Changes to a minibinder against cfp10A

The target is the 9.5 kDa culture filtrate antigen cfp10A, from Micrococcaceae.

Target sequence: MDMITVEVPSVLSSALEGQRSLQVPLPAEGTVRALLEVLGAQYPVFARRVRDERGEIRRYVNIFVGPENIRDLSGLDSQLYPGRTVLIMQSVAGG

Starting binder sequence: MSERAEVYYKYFKKELKQAKEDGKVDLDELEAQFKDFEEYNKGYGAEAEIEEVKRLVEELKKQ

Backbone model:
């Protein structure tokens, strides 16, 4: 089974049962959207911290697939590949 | 410095510089995120980068 490593800052780890790093099976669609939906099904509070009620990534949240910010790729439709690390970060500017 | 560490370093440094220009920062969040950054980059050959970021964090605390 192909796995994706998801890494989060400590501020988000409380919404993931204290986990800073977790392994998630690569979704069939292979997109960041699908990955976030898998996580959100198990962790609804986490889902709300990452995406707004419109389904858009919150402006103070940044998601990287390997070295690339998905805002520079295809956003939530950006492709994931086995063994990639998805790094989620938040702005320090009071968001 | 590894690719992993470089991504976080470039992002966090950009965020710190933006926060300095805006004059808006949550100090508790800043400290927590610096500790996350430091742990993330420990052992990946990023010691100089950690020290640089630490200096930027200290400057923000003085605002």

All structures and outcomes here are computed, and none has been confirmed by experiment.

1. Q: I need a binder at least as good as the starting baseline. Does E3->F + Y11->V clear that bar? A: No, it is predicted to fall short. In the binder's first helix, E3 rests against target P67, while Y11 hydrogen-bonds to target N62 and covers target N62, F64 and M89. The new design has no reliable placement. Valine may be too short to replace the ring, though either change could be responsible.

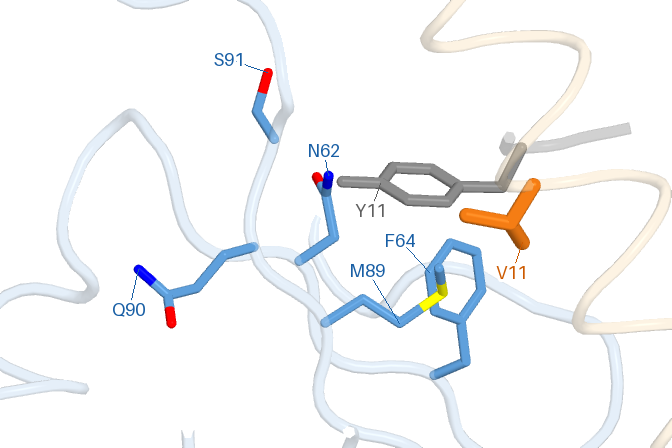
Binder Y11->V near target N62, F64 and M89, with the old side chain gray, the new one orange and target residues blue. Only one of the repeated predictions is pictured each time, with dashes for its possible hydrogen bonds; the text counts only contacts that most of the models share.

2. Q: Is L16->R + A32->G likely to harm binding? A: Yes, it is predicted to be harmful. Binder L16 and A32 only graze target V92 and S10, respectively, so their contacts do little to explain why the modelled complex becomes uncertain. Glycine may loosen the second helix, or arginine may disturb the binder's own packing.

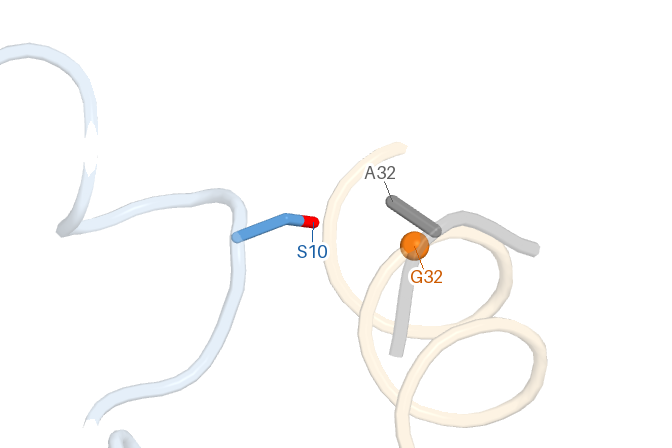
Binder A32->G beside target S10.

3. Q: Does V7->L + Y11->Q + L30->P make the binder bind better? A: No, predicted binding is worse. Binder V7 lies against target F64 and P67, and binder L30 against target V92, but the changed binder cannot be placed reliably. Losing the ring at 11 and putting proline into the second helix are both plausible causes.

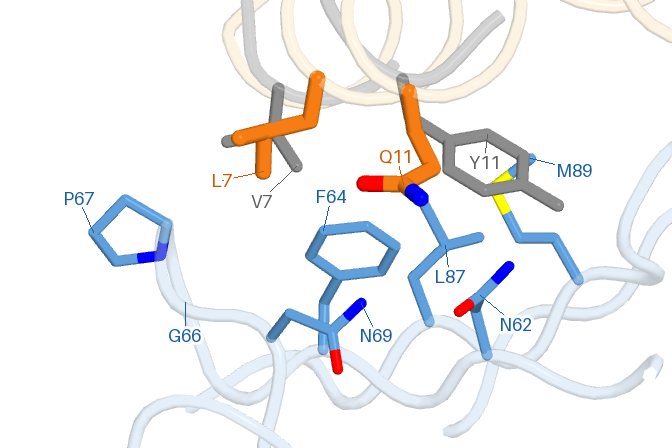
Binder Y11->Q + V7->L near target N62, F64, P67 and M89.

4. Q: Is Y11->F + N41->Y at least as good as the baseline? A: Yes, it roughly matches it in the prediction, and the baseline stays. Binder F11 still covers target N62, F64 and M89 without the hydrogen bond, suggesting that the ring matters more than the hydroxyl. Binder position 41 has no steady contact before or after, while binder E15 gains a hydrogen bond to the backbone of target V92.

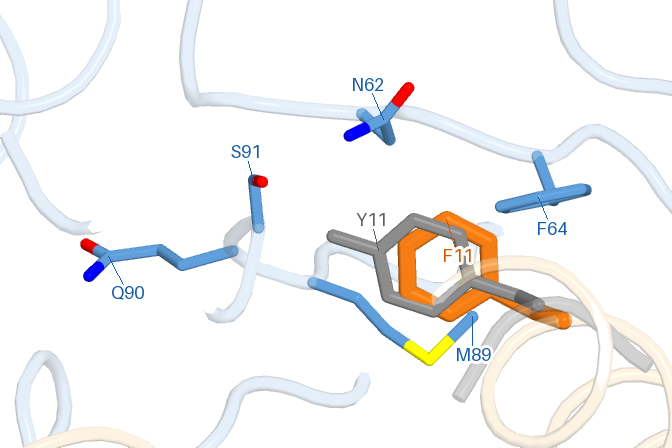
Binder Y11->F beside target N62, F64 and M89.

5. Q: Is V7->Y + V25->L + Y40->M likely to hurt binding? A: Yes, weaker binding is expected. In the baseline, loop residue V25 touches target V92, and binder Y40 hydrogen-bonds to target E7 and leans on target L87. No dependable arrangement emerges afterward. Tyrosine at binder position 7 might crowd target F64 and P67, but its effect is not isolated.

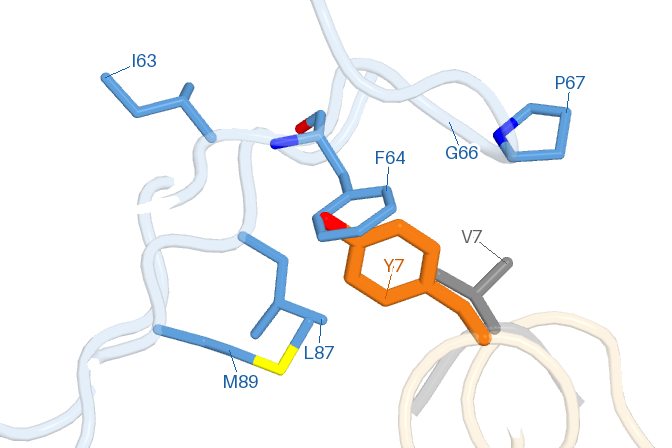
Binder V7->Y, overlaid on the baseline pose, near target F64 and P67.

6. Q: Does Y11->L + D36->E + Y40->F improve binding? A: No, computed binding gets worse. D36, in the binder's second helix, hydrogen-bonds to the side chain and backbone of target S10 and forms a salt bridge with target R20. Glutamate keeps the charge but may reach too far. The design also removes the ring at 11 and the hydroxyl at 40, and its new contacts are uncertain.

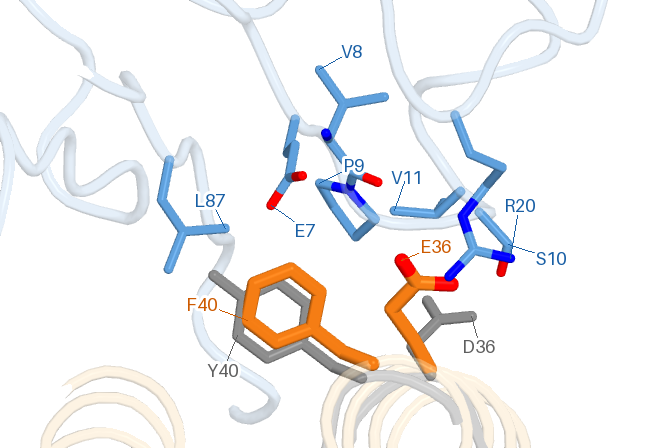
Binder D36->E + Y40->F, overlaid on the baseline pose, near target E7, S10, R20 and L87.

7. Q: I need to match the baseline or beat it. Does V7->T + E29->L do that? A: Yes, it is predicted to surpass it, and becomes the baseline. Binder T7, similar in shape to valine, stays against target F64 and P67. In the second helix, binder L29 keeps glutamate's contact with target V11 and also reaches target V92. A nonpolar side chain plausibly suits these valines, although either change may contribute.

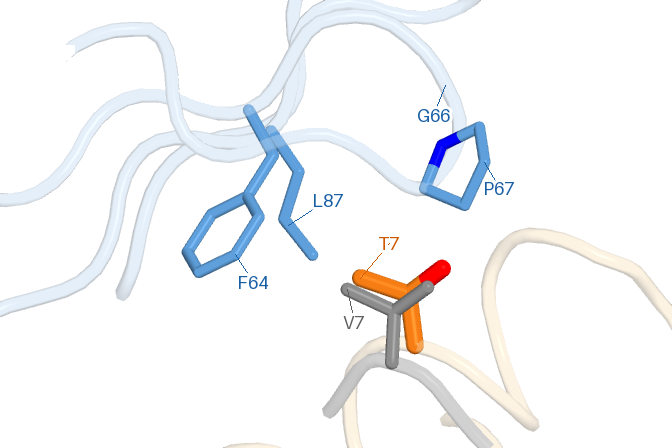
Binder V7->T beside target F64 and P67.

8. Q: Is L29->T + D36->T likely to be harmful? A: Yes, the predicted loss is large. The binder no longer has a clear position on the target. Threonine probably spans target V11 and V92 less well than leucine, and at binder position 36 it lacks the charge to pair with target R20.

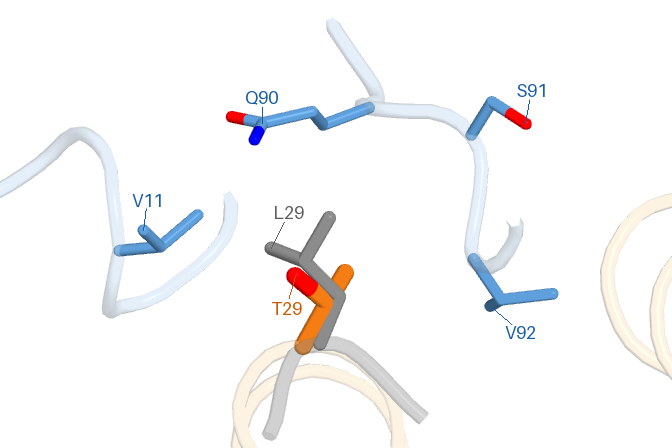
Binder L29->T near target V11 and V92.

9. Q: Does Y11->L + F12->W + D36->L strengthen binding? A: No, modelled binding is far worse, with no trustworthy arrangement of the chains. Leucine cannot reproduce the polar bonds from binder D36 to target S10 and R20, or the flat ring of binder Y11. Binder F12, which only brushes target V92, also grows bulkier. Any of these could contribute.

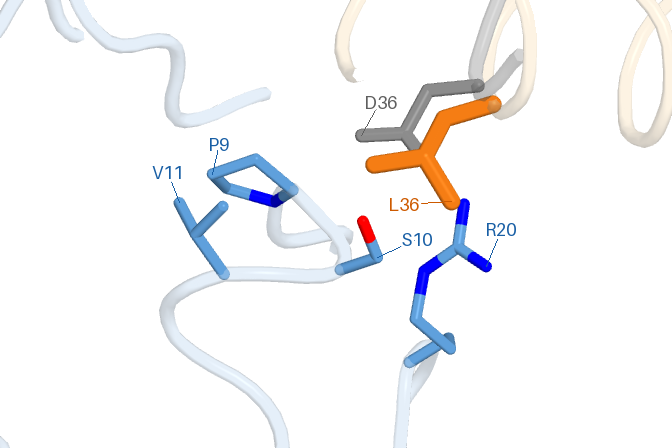
Binder D36->L, overlaid on the baseline pose, near target S10 and R20.

10. Q: Does A19->L + L30->V + Q33->R at least equal the baseline? A: No, it falls short in the prediction. Binder L19 turns a glancing contact into packing against target V92 and A93, while binder V30 loses its light touch on V92. Binder R33 keeps glutamine's hydrogen bond to the backbone of target Q90. The cost may lie in the binder's loop, where V25 loses its packing and D26 its backbone hydrogen bond, both with target V92.

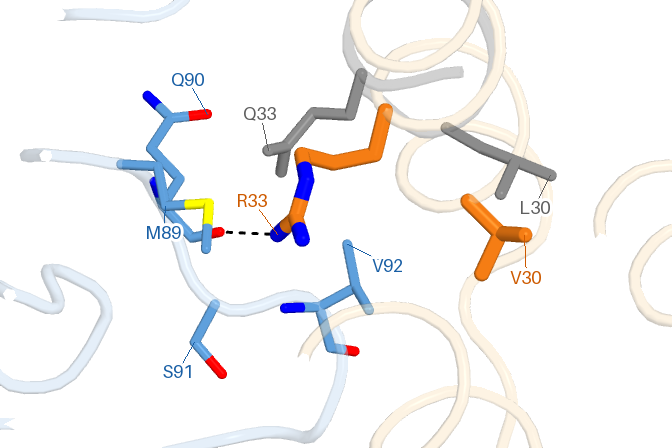
Binder Q33->R + L30->V near target Q90 and V92.

11. Q: Is Y11->F + Y40->K likely to harm binding? A: No, a large benefit is predicted, and both changes join the baseline. Binder F11 keeps the ring against target N62, F64 and M89. Binder Y40 by now only skims target E7 and L87, and its replacement sits near the like charge of target R20, which does not explain a gain. Elsewhere, binder E15 trades its hydrogen bond to target S91 for one to the backbone of target A93, and binder Q18 meets A93 too. These shifts may help. Y11->F gives no gain in design 4, but its partner change and baseline differ there.

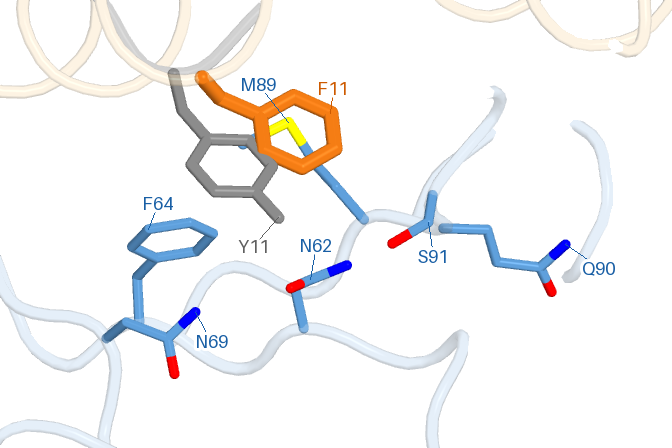
Binder Y11->F near target N62, F64 and M89.

12. Q: Does F11->E + L29->D give better binding? A: No, predicted binding is far weaker, and the binder's placement becomes unclear. Binder F11 covers target F64 and M89, and binder L29 covers target V11 and V92. Burying carboxylates against these nonpolar patches is probably costly, because they give up water without gaining a countercharge.

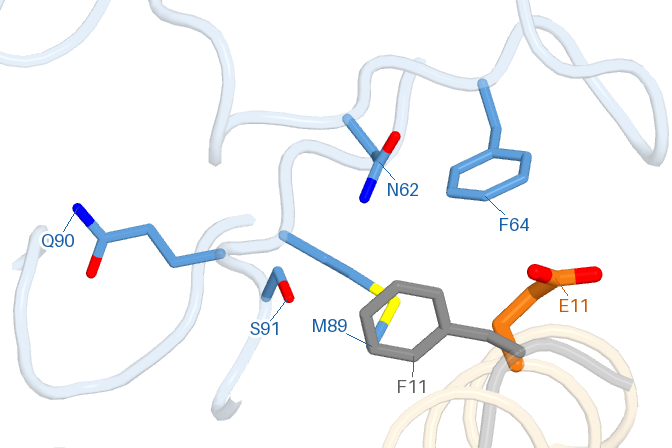
Binder F11->E beside target N62, F64 and M89.

13. Q: I need something no worse than the baseline. Does F11->Q + L30->P qualify? A: No, it is computed to fall far short, with no convincing bound structure. As in design 3, glutamine removes the ring facing target F64 and M89. Proline, which lacks a backbone NH, may also distort the binder's second helix where L30 meets target V92.

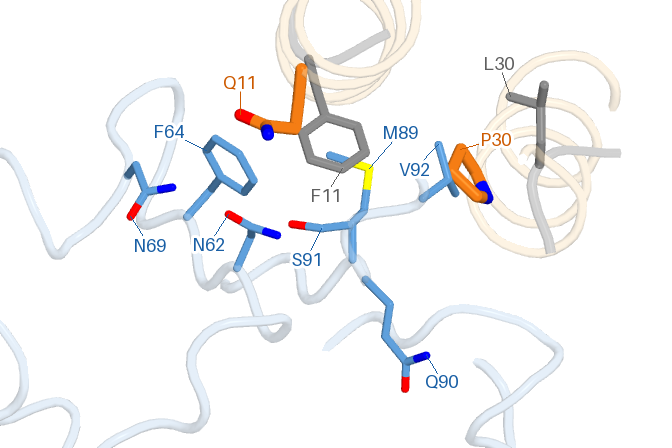
Binder F11->Q + L30->P, overlaid on the baseline pose, near target F64, M89 and V92.

14. Q: Is Y8->R + D26->H + L30->I likely to damage binding? A: Yes, the expected damage is large, and the new contacts cannot be assigned. Binder Y8 rests on target L87 and M89, a nonpolar surface that probably suits arginine poorly. The other changes could disturb the hold on target V92, where binder D26 supplies a backbone hydrogen bond and binder L30 supplies packing.

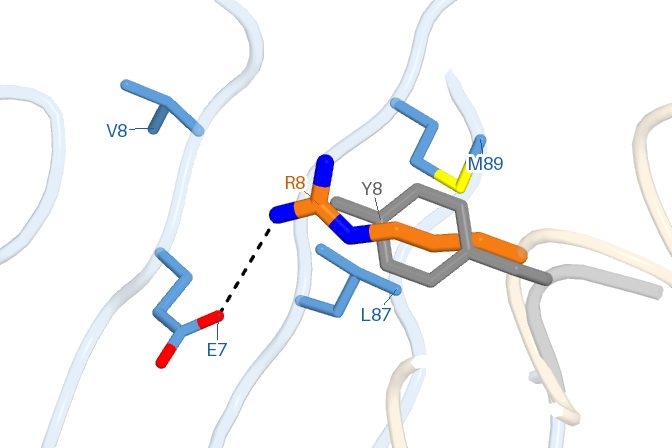
Binder Y8->R near target L87 and M89.

15. Q: Does Y8->W + D22->A + D36->T make binding tighter? A: No, it is predicted to be far weaker. Binder W8 still lies on target L87 and M89, and binder A22 gives up only a faint contact with target G94. Binder T36 touches target P9 but loses the hydrogen bonds to target S10 and the salt bridge to target R20. That loss is a likely explanation, though it is not tested alone.

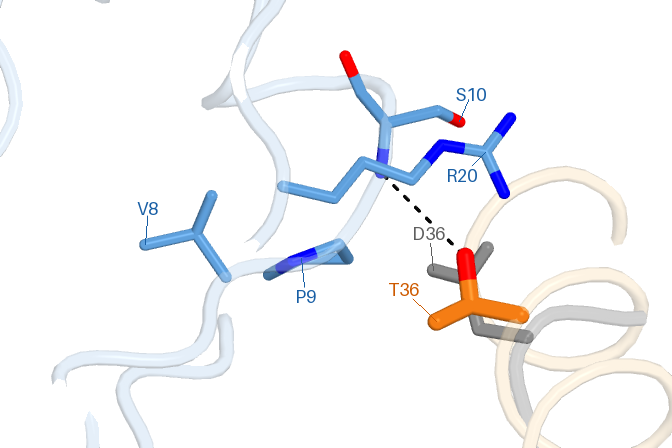
Binder D36->T near target P9, S10 and R20.

16. Q: Does E15->V + D26->A + D36->E measure up to the baseline? A: No, the prediction puts it far below, without a dependable binding position. Valine's side chain cannot make the hydrogen bonds from binder E15 to the backbone of target V92 and A93. Alanine could retain the backbone bond of binder D26 but may alter the loop. As in design 6, glutamate may fit target S10 and R20 poorly.

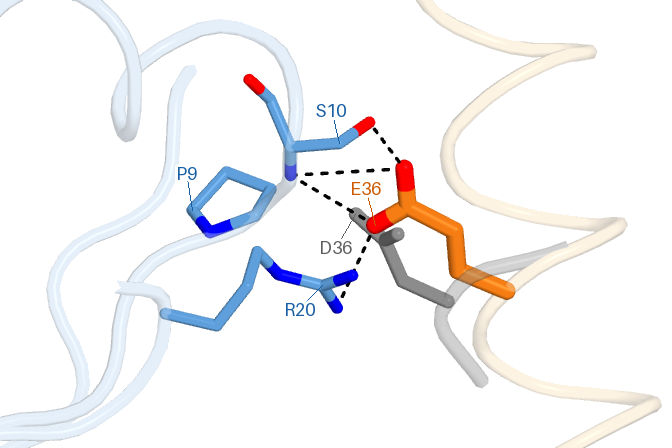
Binder D36->E beside target P9, S10 and R20.

17. Q: Is D22->E + D28->E + L30->A likely to be harmful? A: No, it is predicted to help, and all three changes enter the baseline. Binder E22 grazes target A93 as well as G94, binder position 28 still has no steady contact, and binder A30 reaches target V92 despite being smaller. Binder F12 now packs against V92, and binder R4 against target E7. Alanine may leave room for a closer fit.

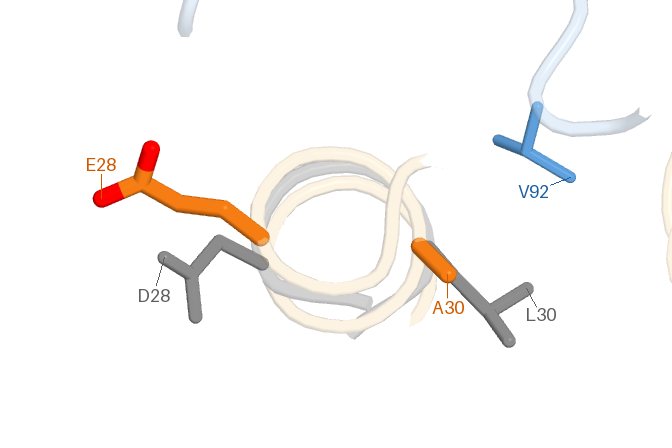
Binder L30->A + D28->E, shown with target V92.

18. Q: Does Q18->K + Q33->T + F34->Y make the binder bind better? A: Yes, predicted binding goes up, and these changes are kept. Binder K18 retains glutamine's contact with target A93. In the binder's second helix, T33 gives up the hydrogen bond to the backbone of target Q90 and only brushes target M89 and V92, while position 34 has no steady contact either way. These contacts do not explain the gain.

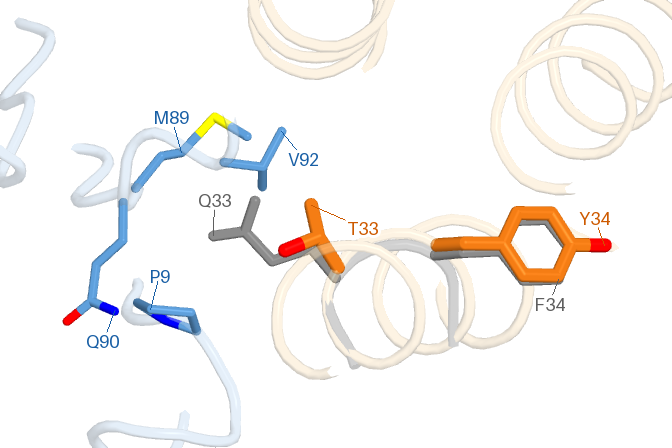
Binder Q33->T + F34->Y, shown with target M89, Q90 and V92.

Design 18 is the best overall, with a confidently modelled interface and far better predicted binding than the start. It carries V7->T + Y11->F + Q18->K + D22->E + D28->E + E29->L + L30->A + Q33->T + F34->Y + Y40->K.

Final binder sequence: MSERAETYYKFFKKELKKAKEEGKVDLELAEATYKDFEEKNKGYGAEAEIEEVKRLVEELKKQ

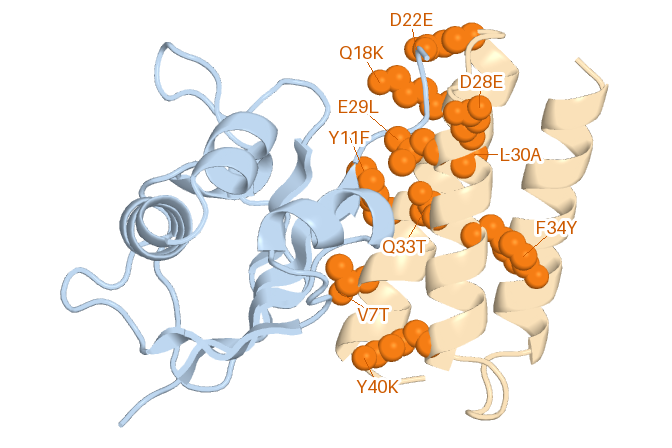
The final complex, with the target pale blue, the binder pale orange and side chains that differ from the start as orange spheres.

Since every design combines changes, the preferences of single positions are inferred. On the binder's first helix, the predictions favor an aromatic ring at 11 against target N62, F64 and M89, with no need for a hydroxyl. They also favor a compact side chain at 7 against target F64 and P67, and tyrosine at 8 over target L87 and M89. On the second helix, they favor leucine at 29 between target V11 and V92, and aspartate at 36 for target S10 and R20. Small residues suffice at 30 and 33.

The target's tail, S91 to G94, is held in the model by hydrogen bonds from binder E15 and the backbone of binder K24 and D26, with binder F12, K18, A19 and A30 packed around it. The predictions argue against disturbing that loop, putting charges on the nonpolar patches, introducing proline or glycine into the second helix, removing the ring at 11, or replacing binder D36, even with glutamate.